The target is a BrnT family toxin from Microcystis.

Target sequence: MKFDSFEWDESKRCSNIEKHNVDFEEILDLFDTSLYEIPDNRRGYGEKRTIAFGELEKQVYCLVYTLRGKSCRLISARRANERKRKAYYSFLKGR

Starting binder sequence: QSRAERVLERIKRKLKKGKFPSPNQFKRLVEYILAESPEEIIKLGKEFEALYEKYKDTPNYEELLEPNRELRKAVAAQ

Co-folded model of the target and the binder:
Amino acid sequence: MKFDSFEWDESKRCSNIEKHNVDFEEILDLFDTSLYEIPDNRRGYGEKRTIAFGELEKQVYCLVYTLRGKSCRLISARRANERKRKAYYSFLKGR
Amino acid sequence: QSRAERVLERIKRKLKKGKFPSPNQFKRLVEYILAESPEEIIKLGKEFEALYEKYKDTPNYEELLEPNRELRKAVAAQ
């Protein structure tokens, strides 16, 4: 198991549902799948974040998380657009 | 509303719609319930037992067996 637990800011979970119609609690099984992960360089200095793509129930998700010890801290999650879906499936094909 | 209560309500809704939660979702629910006060463990454990009884004769009910066993044990230990 990659992480012992999952955490988040509750206000961020609520805003993520409002903005993206995705609840962090409902996509935790992504971490038991084949994830395509890249570093998130959009934020510059500070806490390292990871962008991850994975599939649950025929839906590809794009999520951002960081490590807090052995805990995974979720920052955002949304359904992937078509370009990101194609990139994810290309990753699966070539791995 | 606690995380345990929220997750239990969502599992109830999924089952009512004919969607069966993953084993890991059940495992996480058990962990959330066991982290509650003794009073909440009893309350939520009994709610889960009622859920088990309602769905035990449906496909995939075996995935409810171990969560129910663990929660019944925890309720008895309070």

All structures and mutation effects described here are computational predictions rather than measurements.

Q: The first trial applies p.Lys17Arg/p.Phe26Leu/p.Glu31Lys to the starting binder's first two helices. What happens?

A: Predicted binding is reduced. None of the original residues touches the target steadily. Afterwards, binder Arg17 forms a salt bridge with target Glu25, while Leu26 and Lys31 find no lasting partner. The binder also docks differently, so the new bridge is not simply added to the old interface. The starting design remains the incumbent, the best so far.

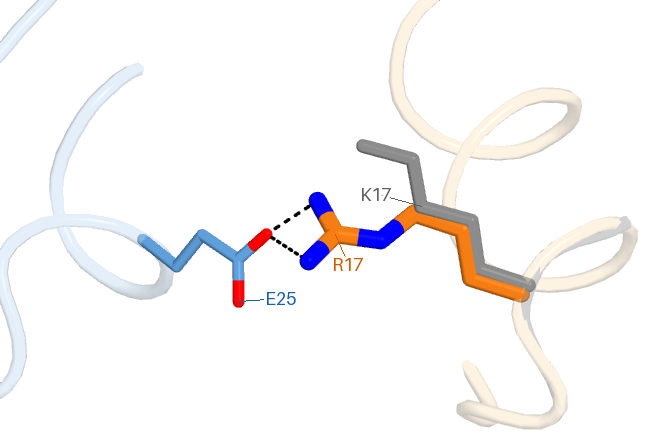
p.Lys17Arg near target Glu25, with the old binder laid onto the new pose, the old side chain gray, the new one orange and the target blue. Throughout, dashed lines are the polar contacts of just the one model drawn; the description keeps to bonds found in a majority of the models.

Q: What does p.Arg3Glu, in helix 1, do?

A: Computed binding goes down sharply. Binder Arg3 lies against target Trp8 and pairs with target Glu25, whereas the mutant cannot be placed reliably. Reversing the charge probably turns attraction into repulsion, and it removes the flat guanidinium group that suits an aromatic neighbour.

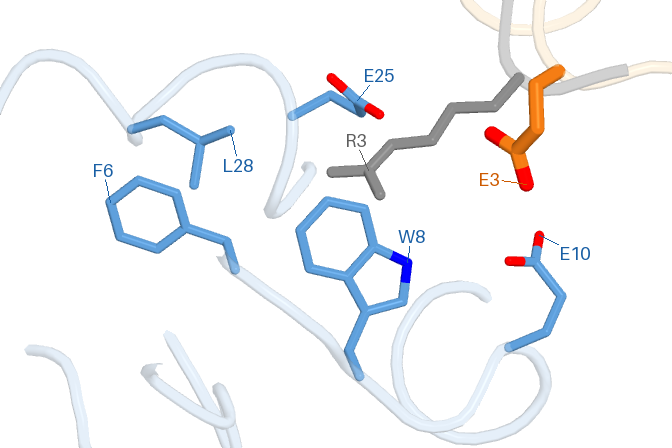
p.Arg3Glu with target Phe6, Trp8, Glu10 and Glu25.

Q: How does p.Arg6Glu/p.Asn24Tyr/p.Gln25His, spanning helices 1 and 2, fare?

A: The modelled interaction gets weaker. In the incumbent, binder Arg6 rests against target Arg13 despite their like charges, Asn24 hydrogen-bonds to target Asp32, and Gln25 grazes target Glu26 and Asp29. The mutant's docking is uncertain. Any relief of repulsion at position 6 may be outweighed by disturbing the polar contacts of helix 2, but the effects cannot be separated.

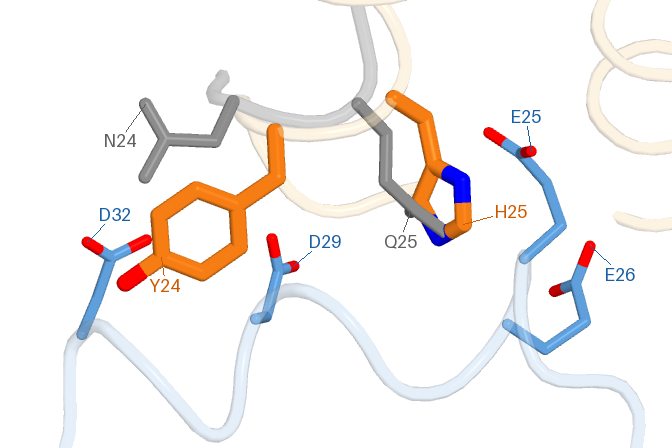
p.Asn24Tyr/p.Gln25His laid onto the incumbent's pose, near target Glu26, Asp29 and Asp32.

Q: What follows from p.Arg3Leu/p.Arg10Ile/p.Arg28Lys, in the same helices?

A: The predicted effect is strongly negative. Binder Arg3, Arg10 and Arg28 form salt bridges with target Glu25, with Asp23 and Glu26, and with Asp29, respectively. Leucine and isoleucine cannot pair with acids, and lysine keeps the charge with less reach. No dependable arrangement emerges, plausibly because the binder matches this acidic surface less well.

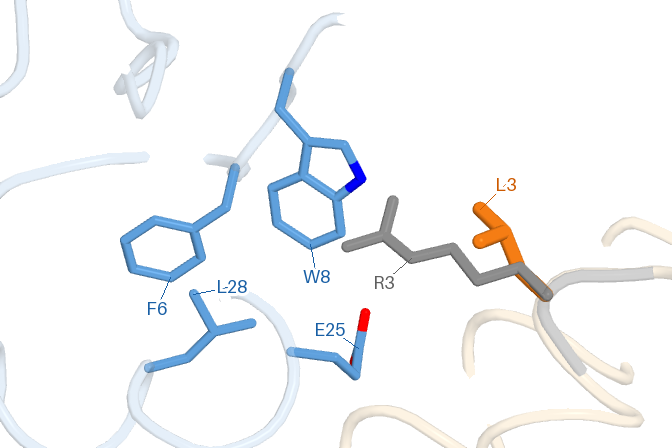
p.Arg3Leu overlaid on the incumbent's pose, beside target Trp8 and Glu25.

Q: And p.Arg10Ile by itself?

A: Predicted binding is greatly reduced. Besides its salt bridges, binder Arg10 lies along target Glu26; with isoleucine, the binder's position becomes unclear. A short, branched side chain apparently offers neither the charge nor a broad enough contact surface to replace arginine.

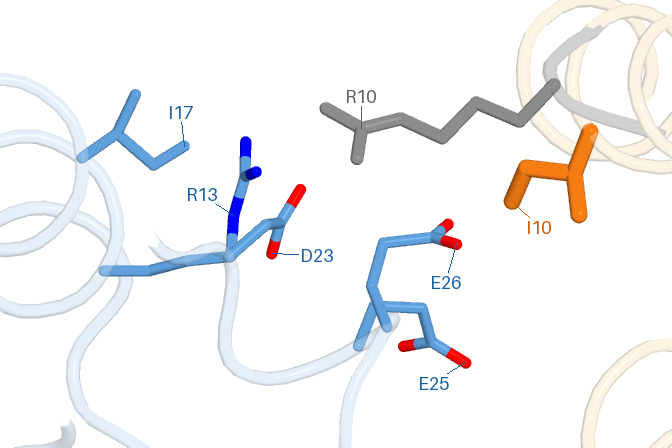
p.Arg10Ile in the incumbent's pose, with target Arg13, Asp23 and Glu26.

Q: What is the effect of p.Tyr32Met, in helix 2?

A: It is predicted to be very damaging. Binder Tyr32 both hydrogen-bonds to target Glu25 and presses against it. Methionine has neither the hydroxyl nor the rigid ring, which may explain why the mutant has no clear docking position.

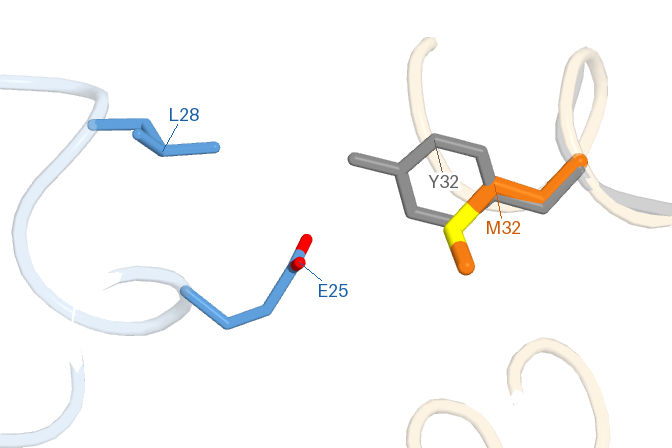
p.Tyr32Met beside target Glu25 and Leu28.

Q: What does p.Glu31Lys, also in helix 2, do alone?

A: Computed binding goes up substantially, and this design becomes the incumbent. Binder Glu31 has no stable partner, while Lys31 just brushes target Asp4. So light a contact hardly explains the gain; a better overall charge match to the acidic target is a likely contributor. The same mutation appears in the first trial, where its companions mask its value.

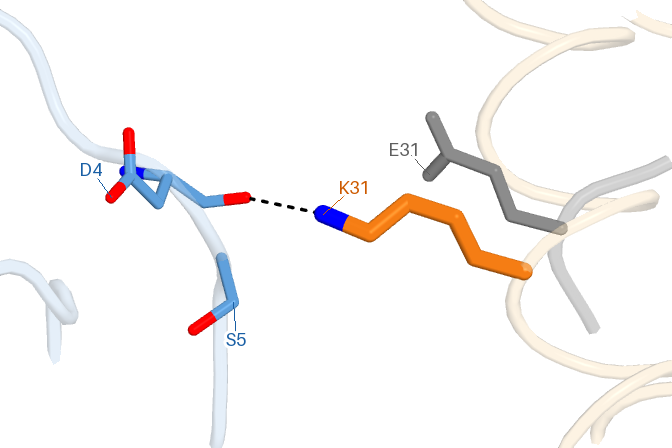
p.Glu31Lys near target Asp4 and Ser5.

Q: With Lys31 carried forward, how does p.Arg6Glu/p.Val7Ile/p.Arg28Ile compare?

A: The modelled interaction gets much weaker. Binder Arg6 now pairs with target Glu10, Val7 sits against target Glu25, and Arg28 touches target Leu28 while bridging to Asp29. The mutant cannot be positioned with confidence. Its Glu6 could repel target Glu10, and Ile28 cannot form a salt bridge, though neither change is tested alone.

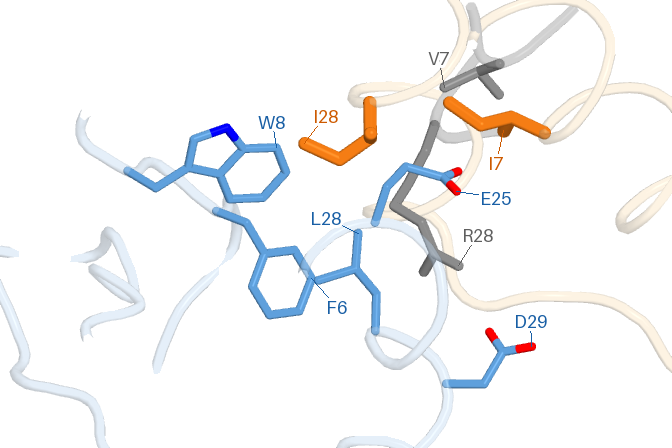
p.Val7Ile/p.Arg28Ile with target Glu25, Leu28 and Asp29.

Q: What about p.Arg3Met/p.Val7Leu/p.Arg28Lys?

A: Predicted binding is severely reduced, and the docking is unresolved. In this incumbent, binder Arg3 hydrogen-bonds to the backbone of target Phe6 as well as contacting Trp8 and Glu25. Methionine could mimic its packing but not its polar interactions. Extra bulk at binder position 7 and shorter reach at 28 may add to the cost.

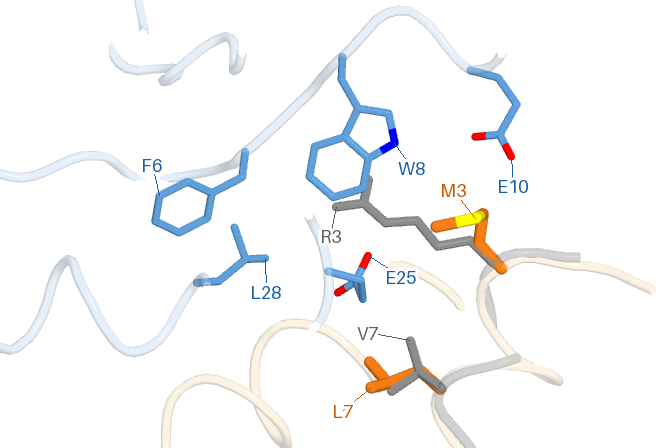
p.Arg3Met/p.Val7Leu laid onto the incumbent's pose, near target Phe6, Trp8 and Glu25.

Q: How does p.Arg10Phe/p.Leu65Tyr/p.Asn68Tyr, spanning helices 1 and 4, fare?

A: Predicted binding is improved, and all three mutations join the incumbent. Binder Phe10 gives up arginine's salt bridges but still lies against target Glu26. Positions 65 and 68 have no steady target contact before or after. Elsewhere, binder Arg13 takes over from Lys14 in pairing with target Glu26. Target Glu25 gains a bridge from binder Arg6 and close contact with Arg3, while losing its packing with Tyr32. This reshuffling may compensate for the lost charge, but the trial credits no single mutation.

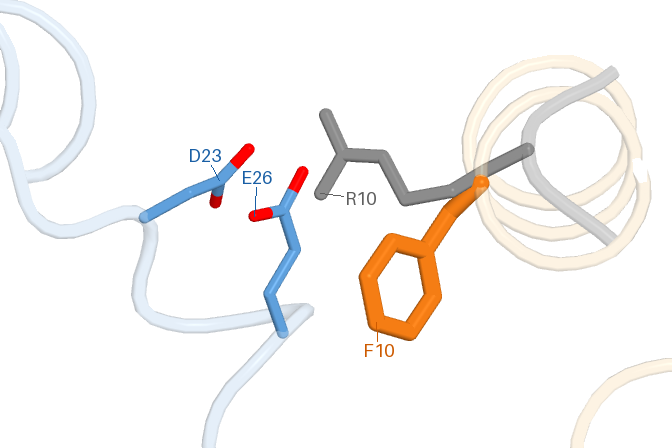
p.Arg10Phe beside target Asp23 and Glu26.

Q: On this incumbent, what does p.Arg13Phe in helix 1 do?

A: Computed binding goes down steeply. Binder Arg13 pairs with target Glu26, whereas Phe13 makes no lasting contact. A hydrogen bond that binder Lys31 now makes to the backbone of target Asp4 also disappears. With Arg10 gone, the binder may depend on Arg13 to balance the charge of target Glu26.

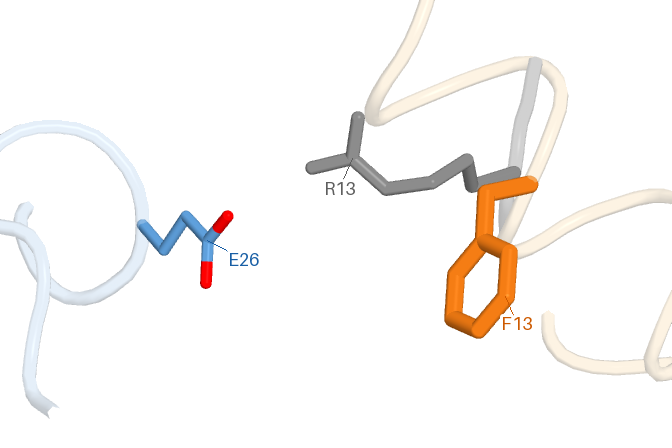
p.Arg13Phe near target Glu26.

Q: What results from p.Arg6Asn/p.Val7Leu/p.Phe10Glu, all in helix 1?

A: The combination is predicted to be highly damaging, with no trustworthy placement. Neutral asparagine cannot reproduce binder Arg6's bridges to target Glu10 and Glu25, and leucine may crowd the spot where Val7 meets that same Glu25. Replacing Phe10 would put an acid against target Glu26, a likely source of repulsion.

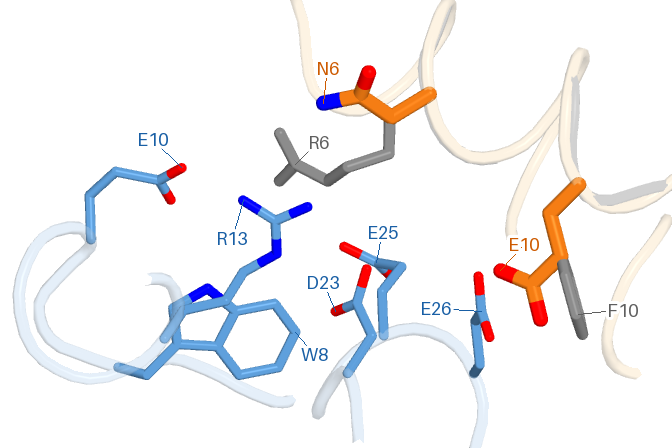
p.Arg6Asn/p.Phe10Glu in the incumbent's pose, with target Glu10, Glu25 and Glu26.

Q: What happens when p.Tyr68Asn restores a starting residue in helix 4?

A: The modelled interaction gets far weaker, and the docking becomes uncertain. Binder Tyr68 has no steady partner on the target, so contacts do not explain this. The single reversion shows that tyrosine matters in this design, perhaps by supporting the fold that presents the binding helices.

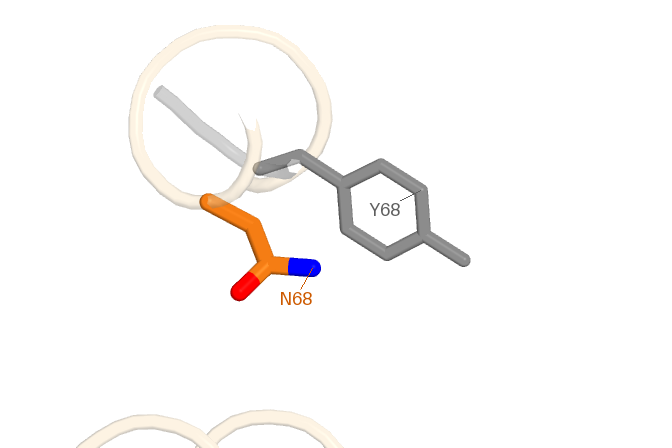
p.Tyr68Asn, with no target residue close enough to be drawn.

Q: How does p.Gln25Met, in helix 2, compare?

A: The predicted effect is large and negative. Binder Gln25 rests against target Asp29, and the methionine variant has no well-defined position. The side chains are similar in size, suggesting that a polar amide suits this charged neighbourhood better than a hydrophobic thioether.

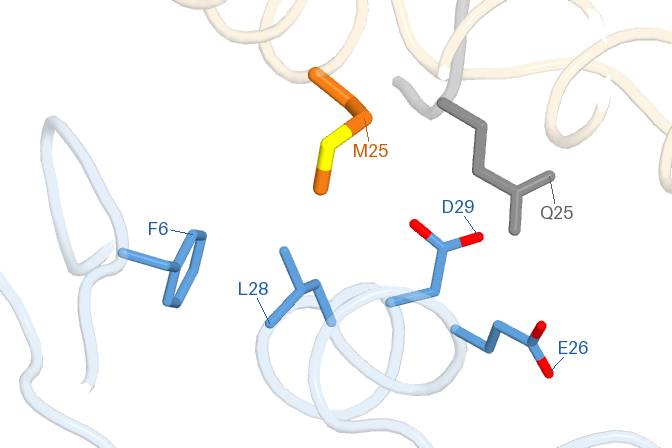
p.Gln25Met overlaid on the incumbent's pose, near target Glu26, Leu28 and Asp29.

Q: What is the effect of p.Arg13Lys?

A: Predicted binding is greatly reduced. Binder Lys13 keeps the positive charge, yet loses the bridge to target Glu26 and finds no other steady partner. Together with the phenylalanine result, this suggests that the position needs arginine's reach and hydrogen-bonding geometry.

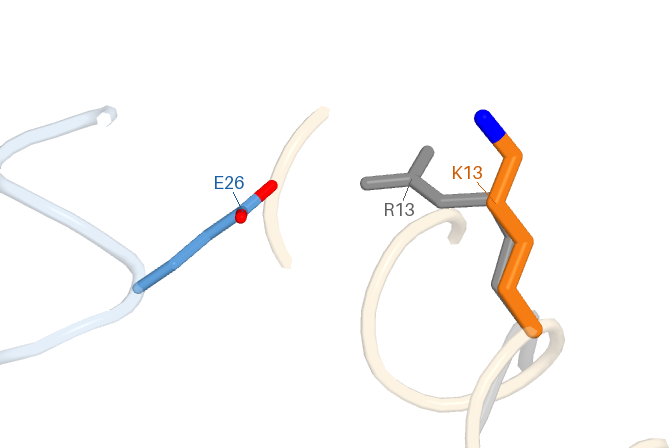
p.Arg13Lys beside target Glu26.

Q: What follows from p.Arg6Val/p.Lys31Arg/p.Tyr32Arg?

A: Computed binding goes down markedly, leaving no reliable model of the complex. Valine cannot maintain binder Arg6's salt bridges. The new arginines replace Lys31 and Tyr32, which hydrogen-bond to the target's Asp4 backbone and Glu25, respectively. Net charge stays the same, so the placement and shape of the side chains probably matter too.

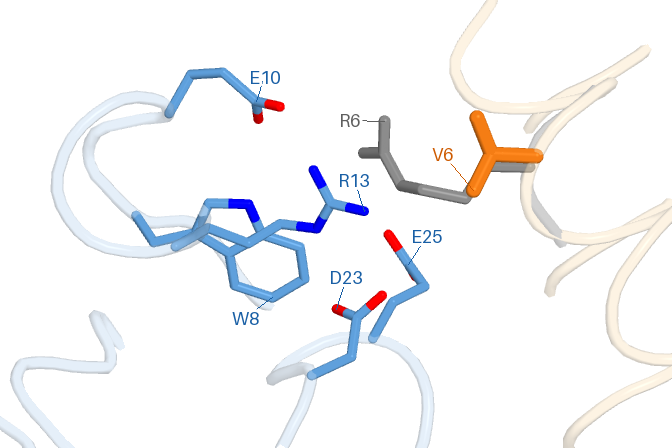
p.Arg6Val laid onto the incumbent's pose, with target Glu10, Arg13 and Glu25.

Q: How does p.Arg3Glu behave in the present incumbent?

A: It is again predicted to be very damaging, and the binder's placement is unclear. Binder Arg3 engages the target's Phe6 backbone, Trp8 and Glu25. The mutations carried forward apparently cannot offset a charge reversal at this site.

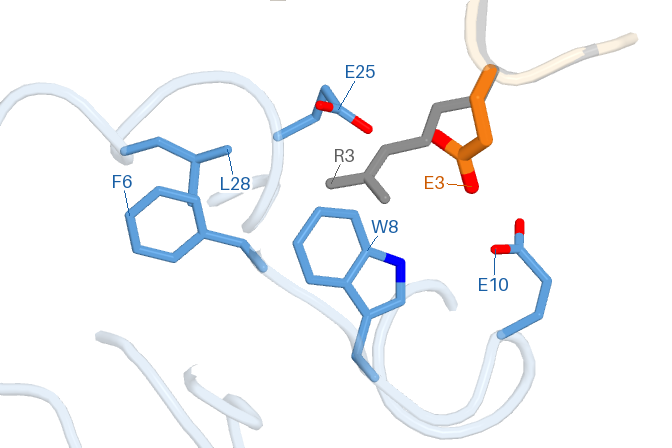
p.Arg3Glu in the incumbent's pose, near target Phe6, Trp8 and Glu25.

Q: What does p.Arg3Gln/p.Phe10Asp/p.Asn24Asp do?

A: The modelled interaction gets much weaker, with no settled docking. Glutamine can hydrogen-bond but cannot replace binder Arg3's salt bridge to target Glu25. The aspartates would sit where Phe10 meets target Glu26 and Asn24 bonds to target Asp32. Each change plausibly worsens the charge match, though their shares are unknown.

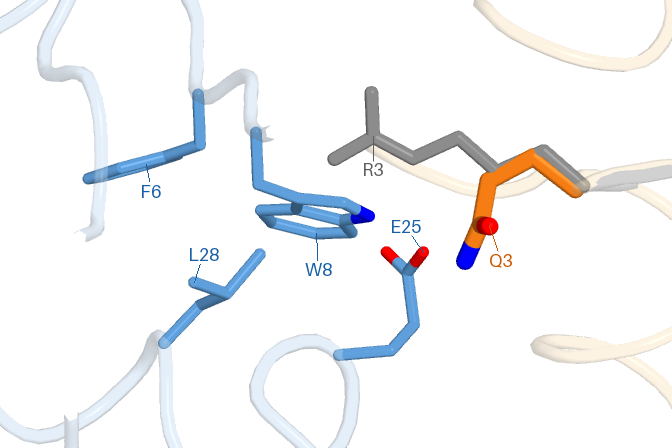
p.Arg3Gln overlaid on the incumbent's pose, beside target Phe6, Trp8 and Glu25.

The best design overall carries p.Arg10Phe/p.Glu31Lys/p.Leu65Tyr/p.Asn68Tyr. Its predicted binding is greatly improved over the start, and its interface is modelled with confidence.

Final binder sequence: QSRAERVLEFIKRKLKKGKFPSPNQFKRLVKYILAESPEEIIKLGKEFEALYEKYKDTPNYEELYEPYRELRKAVAAQ

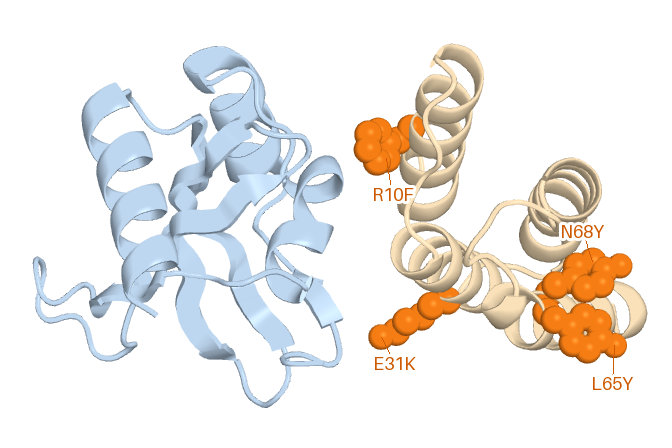
The whole final complex, with the target pale blue, the binder pale orange and the side chains that differ from the start as orange spheres.

Against this largely acidic site, the predictions favor precisely placed positive charges and hydrogen-bond donors. On binder helix 1, they favor Arg3 against target Phe6, Trp8 and Glu25, and Arg13 reaching target Glu26. Binder Arg6 bridges to target Glu10 and Glu25, with compact Val7 alongside, though both are changed only in combinations. Position 10 accommodates arginine, or phenylalanine in company with the helix 4 tyrosines. Binder Lys14 and the loop residue Ser22 contact target Glu57 and Asp29, respectively, but are untested.

On helix 2, single mutations support polar Gln25 beside target Asp29, lysine over glutamate at position 31 near target Asp4, and Tyr32 bonding to target Glu25. Less direct evidence supports binder Asn24 at target Asp32 and Arg28 at target Leu28 and Asp29. The predictions also favor keeping binder Tyr68, despite its lack of steady target contact. They disfavor acids facing the target's acids, aliphatic replacements for polar contact residues, and lysine in place of binder Arg13.